Designing a minibinder against a superoxide dismutase maturation protease

A tryptophan sits on a strand of the nickel-type superoxide dismutase maturation protease, amid leucines and arginines. Our starting binder, a helical protein of 80 residues, covers it with aromatic side chains and meets the arginines with acidic ones.

Target sequence: MAGGKAVSRWRLPWGMADVSGGSMLPNLADGERVLVRYRARVRPGDVVLAVRPDRPDVLMFKRAVRRDPEGWWVLGDQPYRSTDSREFGPVPDGLVLARALLVRRRKRWSRIGTDNPFEG

Starting binder: DEDEFDELEDDLSDEELVEVAKIYFKRSLEKFLEDDEDFDEDEKKYSKKEIKEQLEDNKEFAKDFGIDDELYNKLLKKLQ

Computed backbone of the complex, before any changes:
């Protein structure tokens, strides 16, 4: 079963996913489209597309902030609108599906920002 | 390939990163067209449906990444 989602194992190595909600504000906003790299190497500071470990039917974008032995500790960029590792703990490697690379905003693709106005 | 992209990424400006990503994205789709990976037929049918929907939902965005009509049509044909 592919990461708790109904998407099969045979997929393009790159893809697009929509942002839902405000947990990654201001760097990703609801309704924006993101270019992702499936099965890509993740480093601290990267944004990932991952399965919520406590809700296997839910995909999320979060920032991978550090590597723990049990998985990636992930946080939303907007801490007051984010359910993240503070609630469900680290995300095991098998549940981190892709690294987010570029976001489409106002018909242009750009690198995802790293602004943290809330210093969460 | 993908490892090469990861090694280059840190040295690129934002504008360079977008252009390089377009190149690698297009290359990955071209390689997908040549993919002969051995999956069972039911998994292939399910995956093709999902990928086709992704391509159709993202048609205008695909052009931003250098996916011209010829490549797009080849991808759709592979996914029939």
């Amino acid at each position: 079963m592919a990461g708790g989602k109904a998407v099969s194992r045979w997929r393009l190595p790159w893809g697009m996913a929509d942002v839902s909600g405000g947990s990654m504000l201001p760097n990703l906003a609801d309704g924006e489209r993101v270019l992702v790299r499936y099965r890509a190497r993740v480093r601290p500071g990267d944004v990932v597309l991952a399965v919520r470990p406590d809700r296997p039917d839910v995909l999320m974008f979060k920032r991978a902030v550090r590597r723990d032995p049990e998985g990636w500790w992930v946080l939303g960029d907007q801490p007051y609108r984010s359910t993240d590792s503070r609630e469900f703990g680290p995300v095991p490697d098998g549940l981190v599906l892709a690294r987010a690379l570029l976001v489409r905003r106002r018909k242009r693709w750009s690198r995802i920002g790293t602004d943290n106005p809330f210093e969460g | 390939d993908e490892d090469e992209f990861d090694e280059l990424e840190d040295d690129l400006s934002d504008e360079e990163l977008v252009e390089v990503a377009k190149i690698y994205f297009k290359r990955s789709l071209e390689k997908f067209l040549e993919d002969d990976e051995d999956f069972d037929e039911d998994e292939k049918k399910y995956s093709k449906k999902e990928i086709k929907e992704q391509l159709e939902d993202n048609k205008e965005f695909a052009k931003d990444f250098g996916i011209d009509d010829e490549l797009y049509n080849k991808l759709l044909k592979k996914l029939q």

All structures and outcomes here are computed predictions, untested by experiment. Each round mutates the working design, meaning the best so far, and is compared with it.

Round 1. Is binding gained or reduced with F25->R and S28->M? Prediction: Greatly reduced. On binder helix 2, F25 lies against target W14, M16 and L35, and S28 against target P13. The variant cannot be placed reliably, so its contacts are unknown, though a charge probably suits this oily patch poorly.

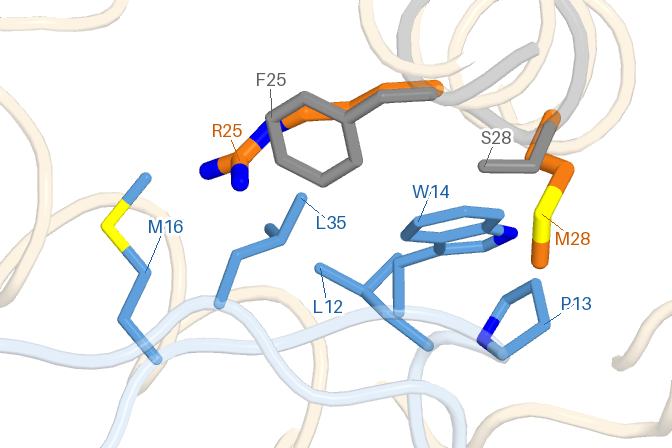
F25->R and S28->M laid onto the earlier pose near target P13, W14, M16 and L35, with old side chains gray, new ones orange and target residues blue. In every panel, a dashed line is a polar contact in that particular model; only those that persist from model to model count as bonds in the text.

Round 2. Is the variant with I51->W and D64->W worse at binding than the working design? Prediction: Yes, it is worse. On helix 3, position 51 still touches target L12. Position 64 rests against target W109 but gives up a hydrogen bond to it and a salt bridge to target R104, which bulk may not repay.

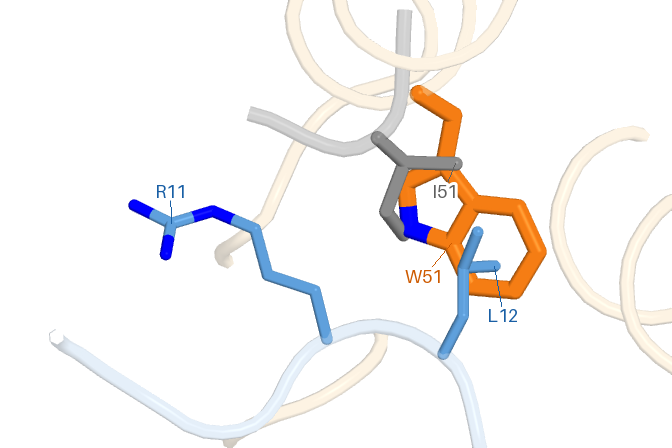
I51->W near target R11 and L12, with the old binder laid onto the new pose.

Round 3. What is your best estimate: do D6->L, E9->Y, N58->M and L76->Y strengthen, weaken or preserve binding? Prediction: They strengthen it, and this becomes the working design. On helix 1, position 6 trades salt bridges for packing against target R37, A40 and L101. Position 9 loses its salt bridge to target R99, but the tyrosine hydrogen-bonds to the backbone of target L101 and lies along R111.

On helix 3, position 58 leaves target R33 and covers W14, G15 and M16, while position 76 on helix 4 makes no lasting contact. Covering nonpolar surface plausibly helps, but no single mutation can take the credit.

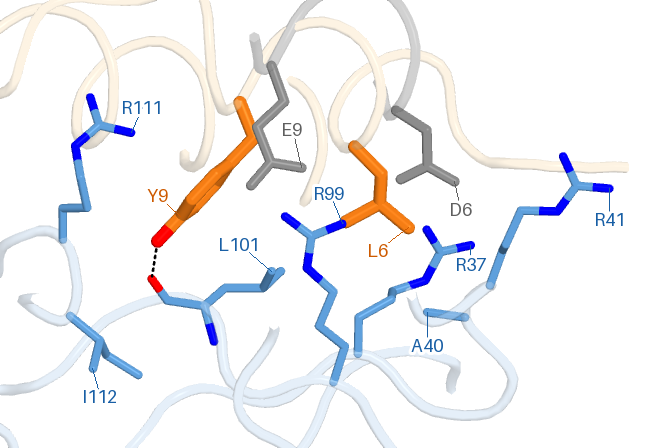
E9->Y and D6->L among target R37, A40, R99, L101 and R111.

Round 4. In what direction, if any, would L12->M, L29->I, F61->H and F65->I move binding? Prediction: Downward. Binder position 29 lets go of target L12, and position 61 exchanges target L35 and W109 for hydrogen bonds to R33 and R104. Binder M12 keeps its backbone bond, and I65 touches target L35 and W109. The lost nonpolar contacts may be the cost.

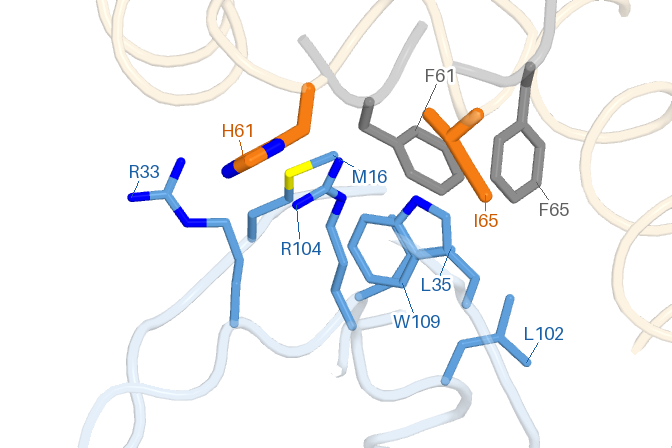
F61->H and F65->I near target M16, R33, L35, R104 and W109.

Round 5. Are F25->M and F39->V neutral as far as binding goes? Prediction: Yes, about neutral, so the working design stays. Binder M25 still covers target W14 and reaches L35, while loop position 39 releases target W10. A flexible nonpolar chain seems able to replace the ring at 25.

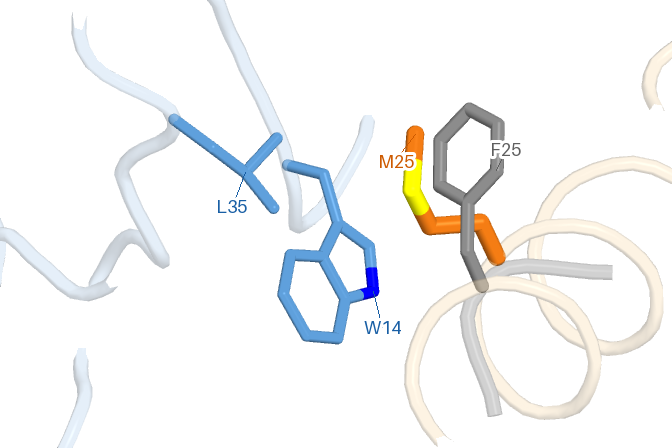
F25->M beside target W14 and L35.

Round 6. Is binding gained or reduced with F5->R and S28->P? Prediction: Sharply reduced. Binder position 5 loses target W14 and L101. Position 28 loses its hydrogen bond to W14 and slides from target P13 to L12 as the binder shifts. Arginine is a poor match for oily partners, and proline may distort helix 2.

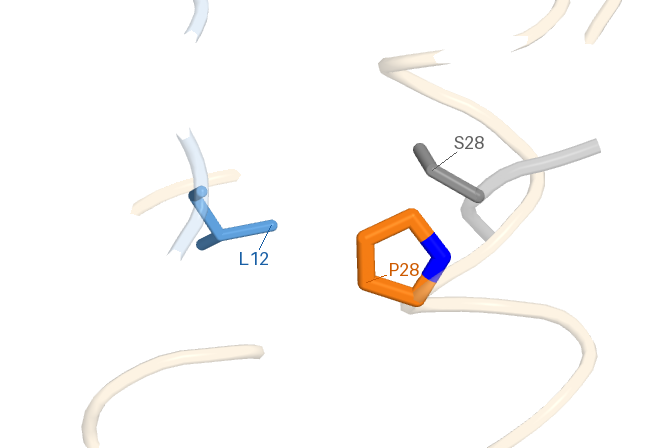
S28->P near target L12, with the old binder laid onto the new pose.

Round 7. Does the variant with S47->I and Q54->W bind worse than the working design? Prediction: Yes, it is worse. Binder I47, in a loop, gains contact with target A6 and W10. Binder Q54 hydrogen-bonds to the backbone of target L12 and W14, but tryptophan keeps only the W14 bond. An amide, which both donates and accepts, probably fits this backbone better.

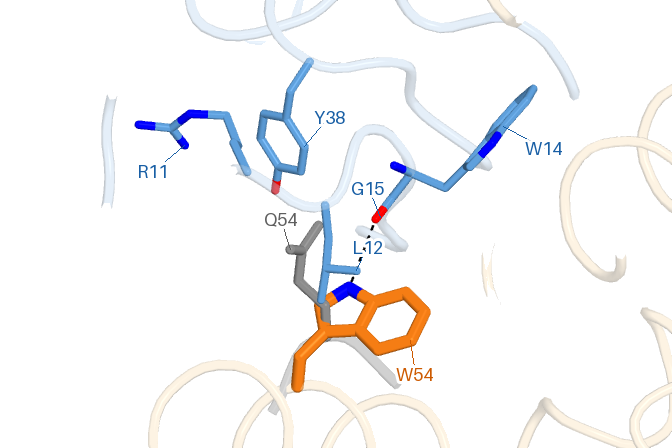
Q54->W near target R11, L12, W14 and G15.

Round 8. Would you estimate that E50->N and M58->P strengthen, weaken or preserve binding? Prediction: They weaken it severely. Binder position 50 loses its salt bridge to target R11, position 58 leaves target W14, G15 and M16, and the pose changes. Proline lacks methionine's reach and may disrupt helix 3.

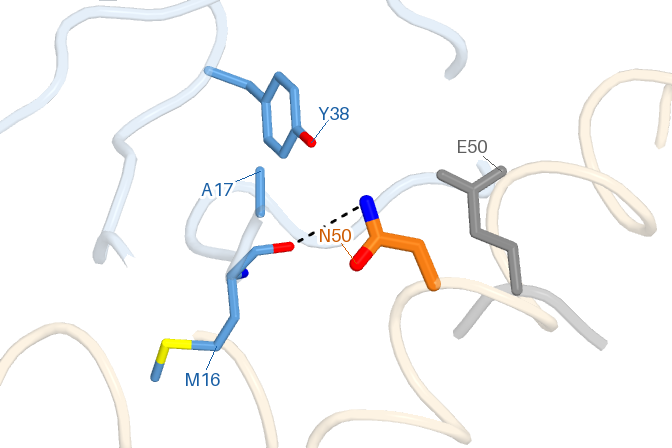
E50->N near target M16, A17 and Y38, with the old binder laid onto the new pose.

Round 9. Which way, if any, would F32->L, K44->I, Q54->I and D57->W move binding? Prediction: Far downward. The binder resettles, with I44 against target R9, I54 against target W10, and W57 against target V7 and M16. These gains apparently cannot replace binder Q54's hydrogen bonds, D57's backbone bond to target R33, and F32's hold on target W10 and L12.

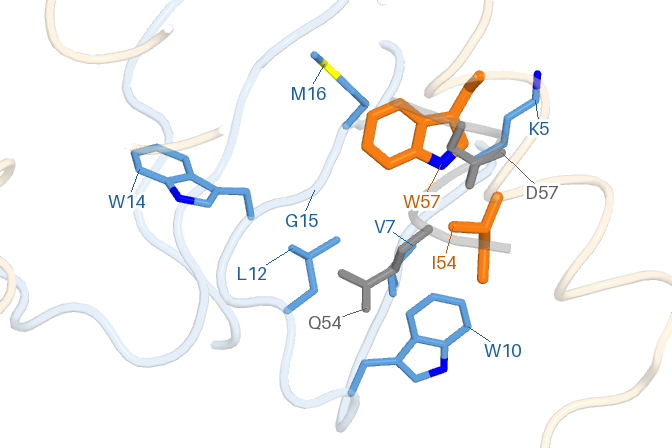
Q54->I and D57->W near target V7, W10, L12 and M16.

Round 10. Is the pair Y9->L and F32->E a neutral change? Prediction: No, it is highly detrimental. Binder L9 still touches target L101 but has no hydroxyl for its backbone and no ring to lay along R111. Binder E32 puts a charge beside nonpolar target L12. The pose moves, and either mutation could be responsible.

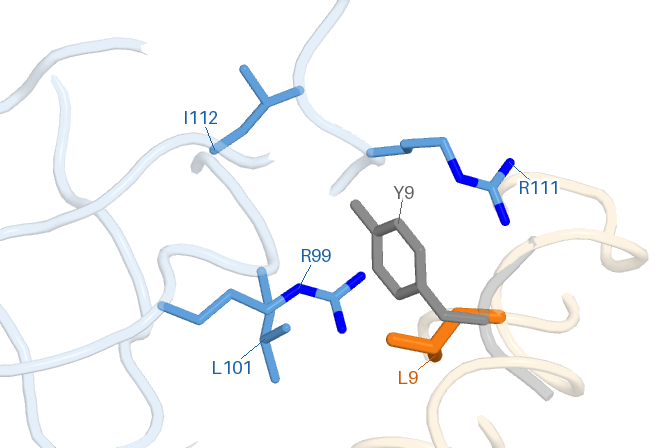
Y9->L near target R99, L101, R111 and I112.

Round 11. Is binding gained or reduced with Y9->M and S47->F? Prediction: Reduced. Binder F47 settles against target W10, but M9 loses target L101 and only grazes R111. This again suggests that tyrosine's combination of ring and hydroxyl matters.

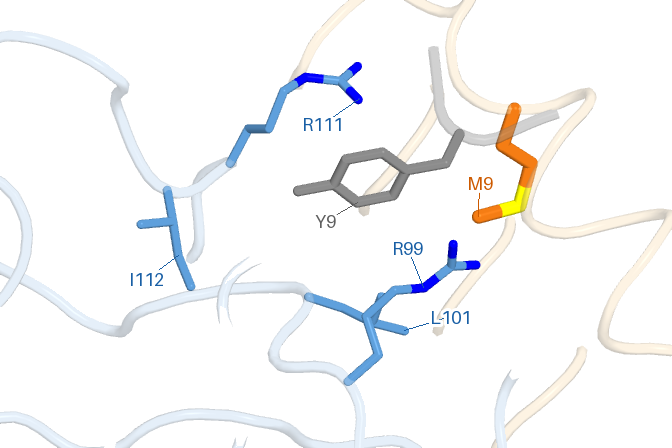
Y9->M beside target L101 and R111.

Round 12. Is the variant with Y9->F, L12->V, E50->D and Q54->M a poorer binder than the working design? Prediction: Yes, it is poorer. Binder F9 contacts target R99, L101 and L102, but neither its side chain nor that of M54 can hydrogen-bond to the target backbone. The shorter D50 loses target R11, V12 keeps its backbone bond, and the binder shifts. The missing polar links are a plausible cause.

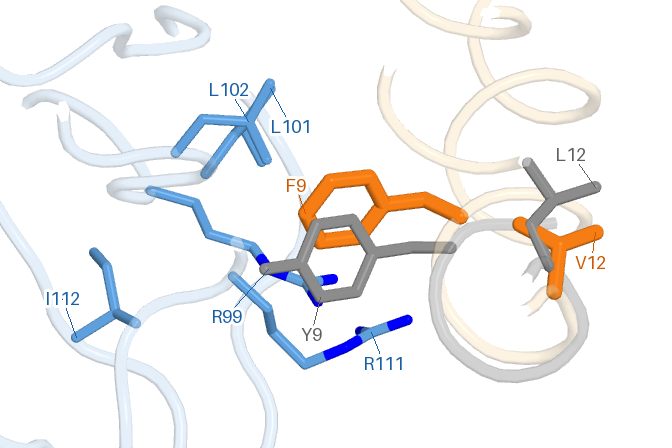
Y9->F and L12->V near target R99, L101, L102 and R111.

Round 13. By your best estimate, do E50->Y and M58->Y strengthen, weaken or preserve binding? Prediction: They weaken it. Binder Y50 exchanges the salt bridge to target R11 for contacts with W10 and Y38. Binder Y58 hydrogen-bonds to the backbone of target W14 and G15 but loses M16. The pose changes and binder Q54 leaves target L12, so the new bonds may come at the expense of better ones.

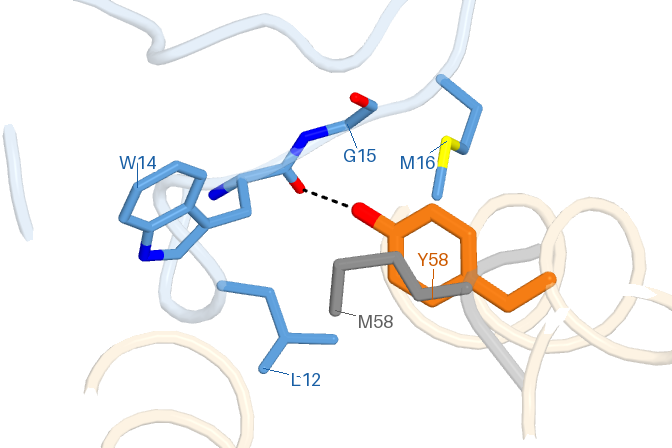
M58->Y near target L12, W14, G15 and M16.

Round 14. In what direction, if any, would F5->I and F65->I move binding? Prediction: Upward, and both join the working design. Binder I5 keeps target W14 but drops L101, and I65 leaves target W109. Elsewhere, binder L6 reaches target R99 and binder D14 reaches target S110. Smaller side chains may let the helices settle better, though the contacts do not clearly explain the gain.

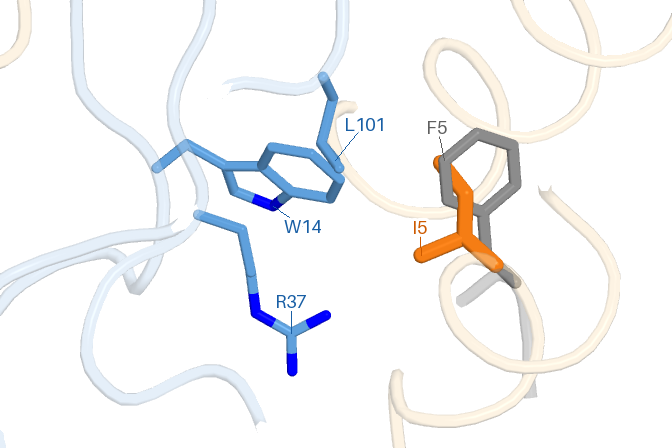
F5->I near target W14, R37 and L101.

Round 15. Are D14->S and F61->M neutral for binding? Prediction: No, they are very detrimental. On helix 2, serine loses the aspartate's salt bridge and hydrogen bond to target R111, and binder S13 and L17 lose that arginine too. Binder M61 gains target W14 and G15 but abandons W109. Loosening the network around R111 probably contributes.

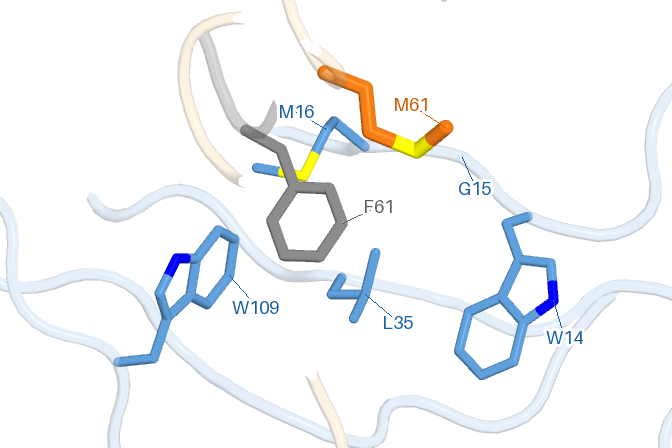
F61->M among target W14, G15, M16, L35 and W109.

Round 16. Is binding gained or reduced with E43->G and I65->V? Prediction: Gained, and both are carried forward. Neither position holds the target before or after, so any effect seems indirect. Glycine may let its loop rearrange, since nearby binder F39 gains a backbone hydrogen bond to target R11, but the valine's share is unknown.

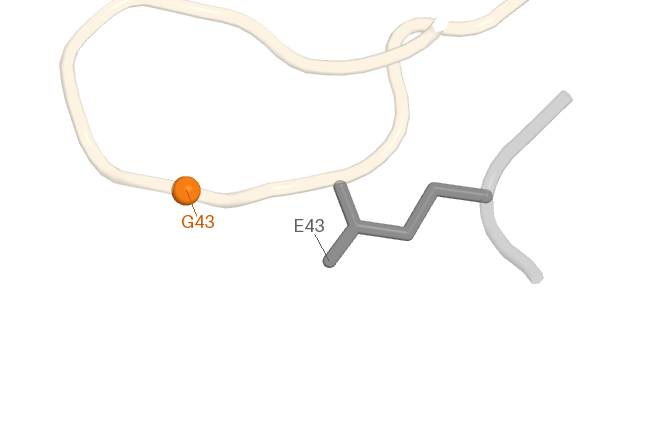
E43->G, with the old binder laid onto the new pose and no target residue close enough to draw.

Round 17. Does the variant with L12->D and L17->W bind worse than the working design? Prediction: Yes, it is worse. Binder W17 adds target L101 to its contacts, but loop position 12 loses its backbone bond to target R111. Binder I5 also leaves target W14, and L6 leaves target A40 and R99, so the large ring may be crowding helix 1.

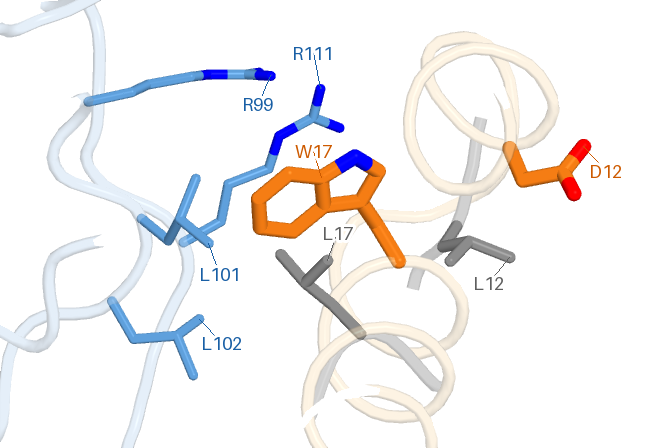
L17->W and L12->D near target R99, L101, L102 and R111.

Round 18. Would you expect E41->R and L55->Y to strengthen, weaken or preserve binding? Prediction: They weaken it. Reversing the charge at binder loop position 41 replaces a salt bridge to target R39 with contacts to R9 and W10. Binder Y55 still touches target L12, but I51 no longer does. Added positive charge probably suits this arginine-rich surface poorly.

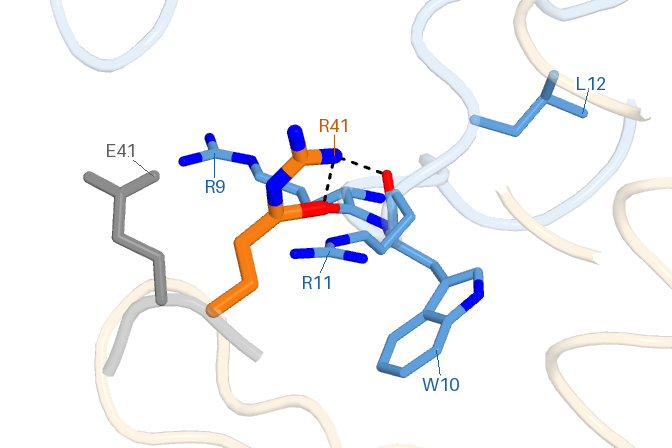
E41->R near target R9, W10 and R11, with the old binder laid onto the new pose.

The best design overall comes from round 16 and is predicted to bind far better than the start, with a confidently modelled interface. Relative to the start, it carries F5->I, D6->L, E9->Y, E43->G, N58->M, F65->V and L76->Y.

Final binder: DEDEILELYDDLSDEELVEVAKIYFKRSLEKFLEDDEDFDEDGKKYSKKEIKEQLEDMKEFAKDVGIDDELYNKLYKKLQ

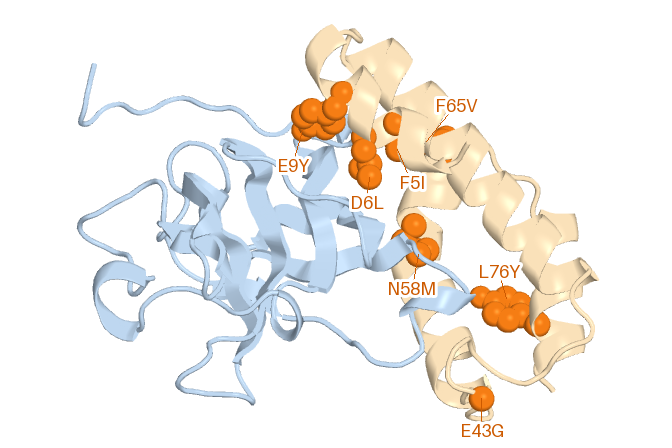
The final complex, with the target pale blue, the binder pale orange and side chains that differ from the start as orange spheres.

What does this target want from a binder? The predictions favor a nonpolar center, with binder I5, F25 and M58 around target W14, binder L6 against target L101, and binder F61 against target L35 and W109. Methionine also appears acceptable at 25. They favor side chains that hydrogen-bond to the target backbone, namely tyrosine at 9 and glutamine at 54. Around the rim they favor acids, with binder D14, E41 and D64 meeting target R111, R39 and R104 respectively. Small residues serve at binder positions 43 and 65, which need no direct contact.

The predictions disfavor charges at binder positions 5, 25 and 32, prolines within the helices, removal of those rim acids, and large rings added where a smaller residue already fits. Because every round changes several residues together, these preferences are inferences from the combinations tried.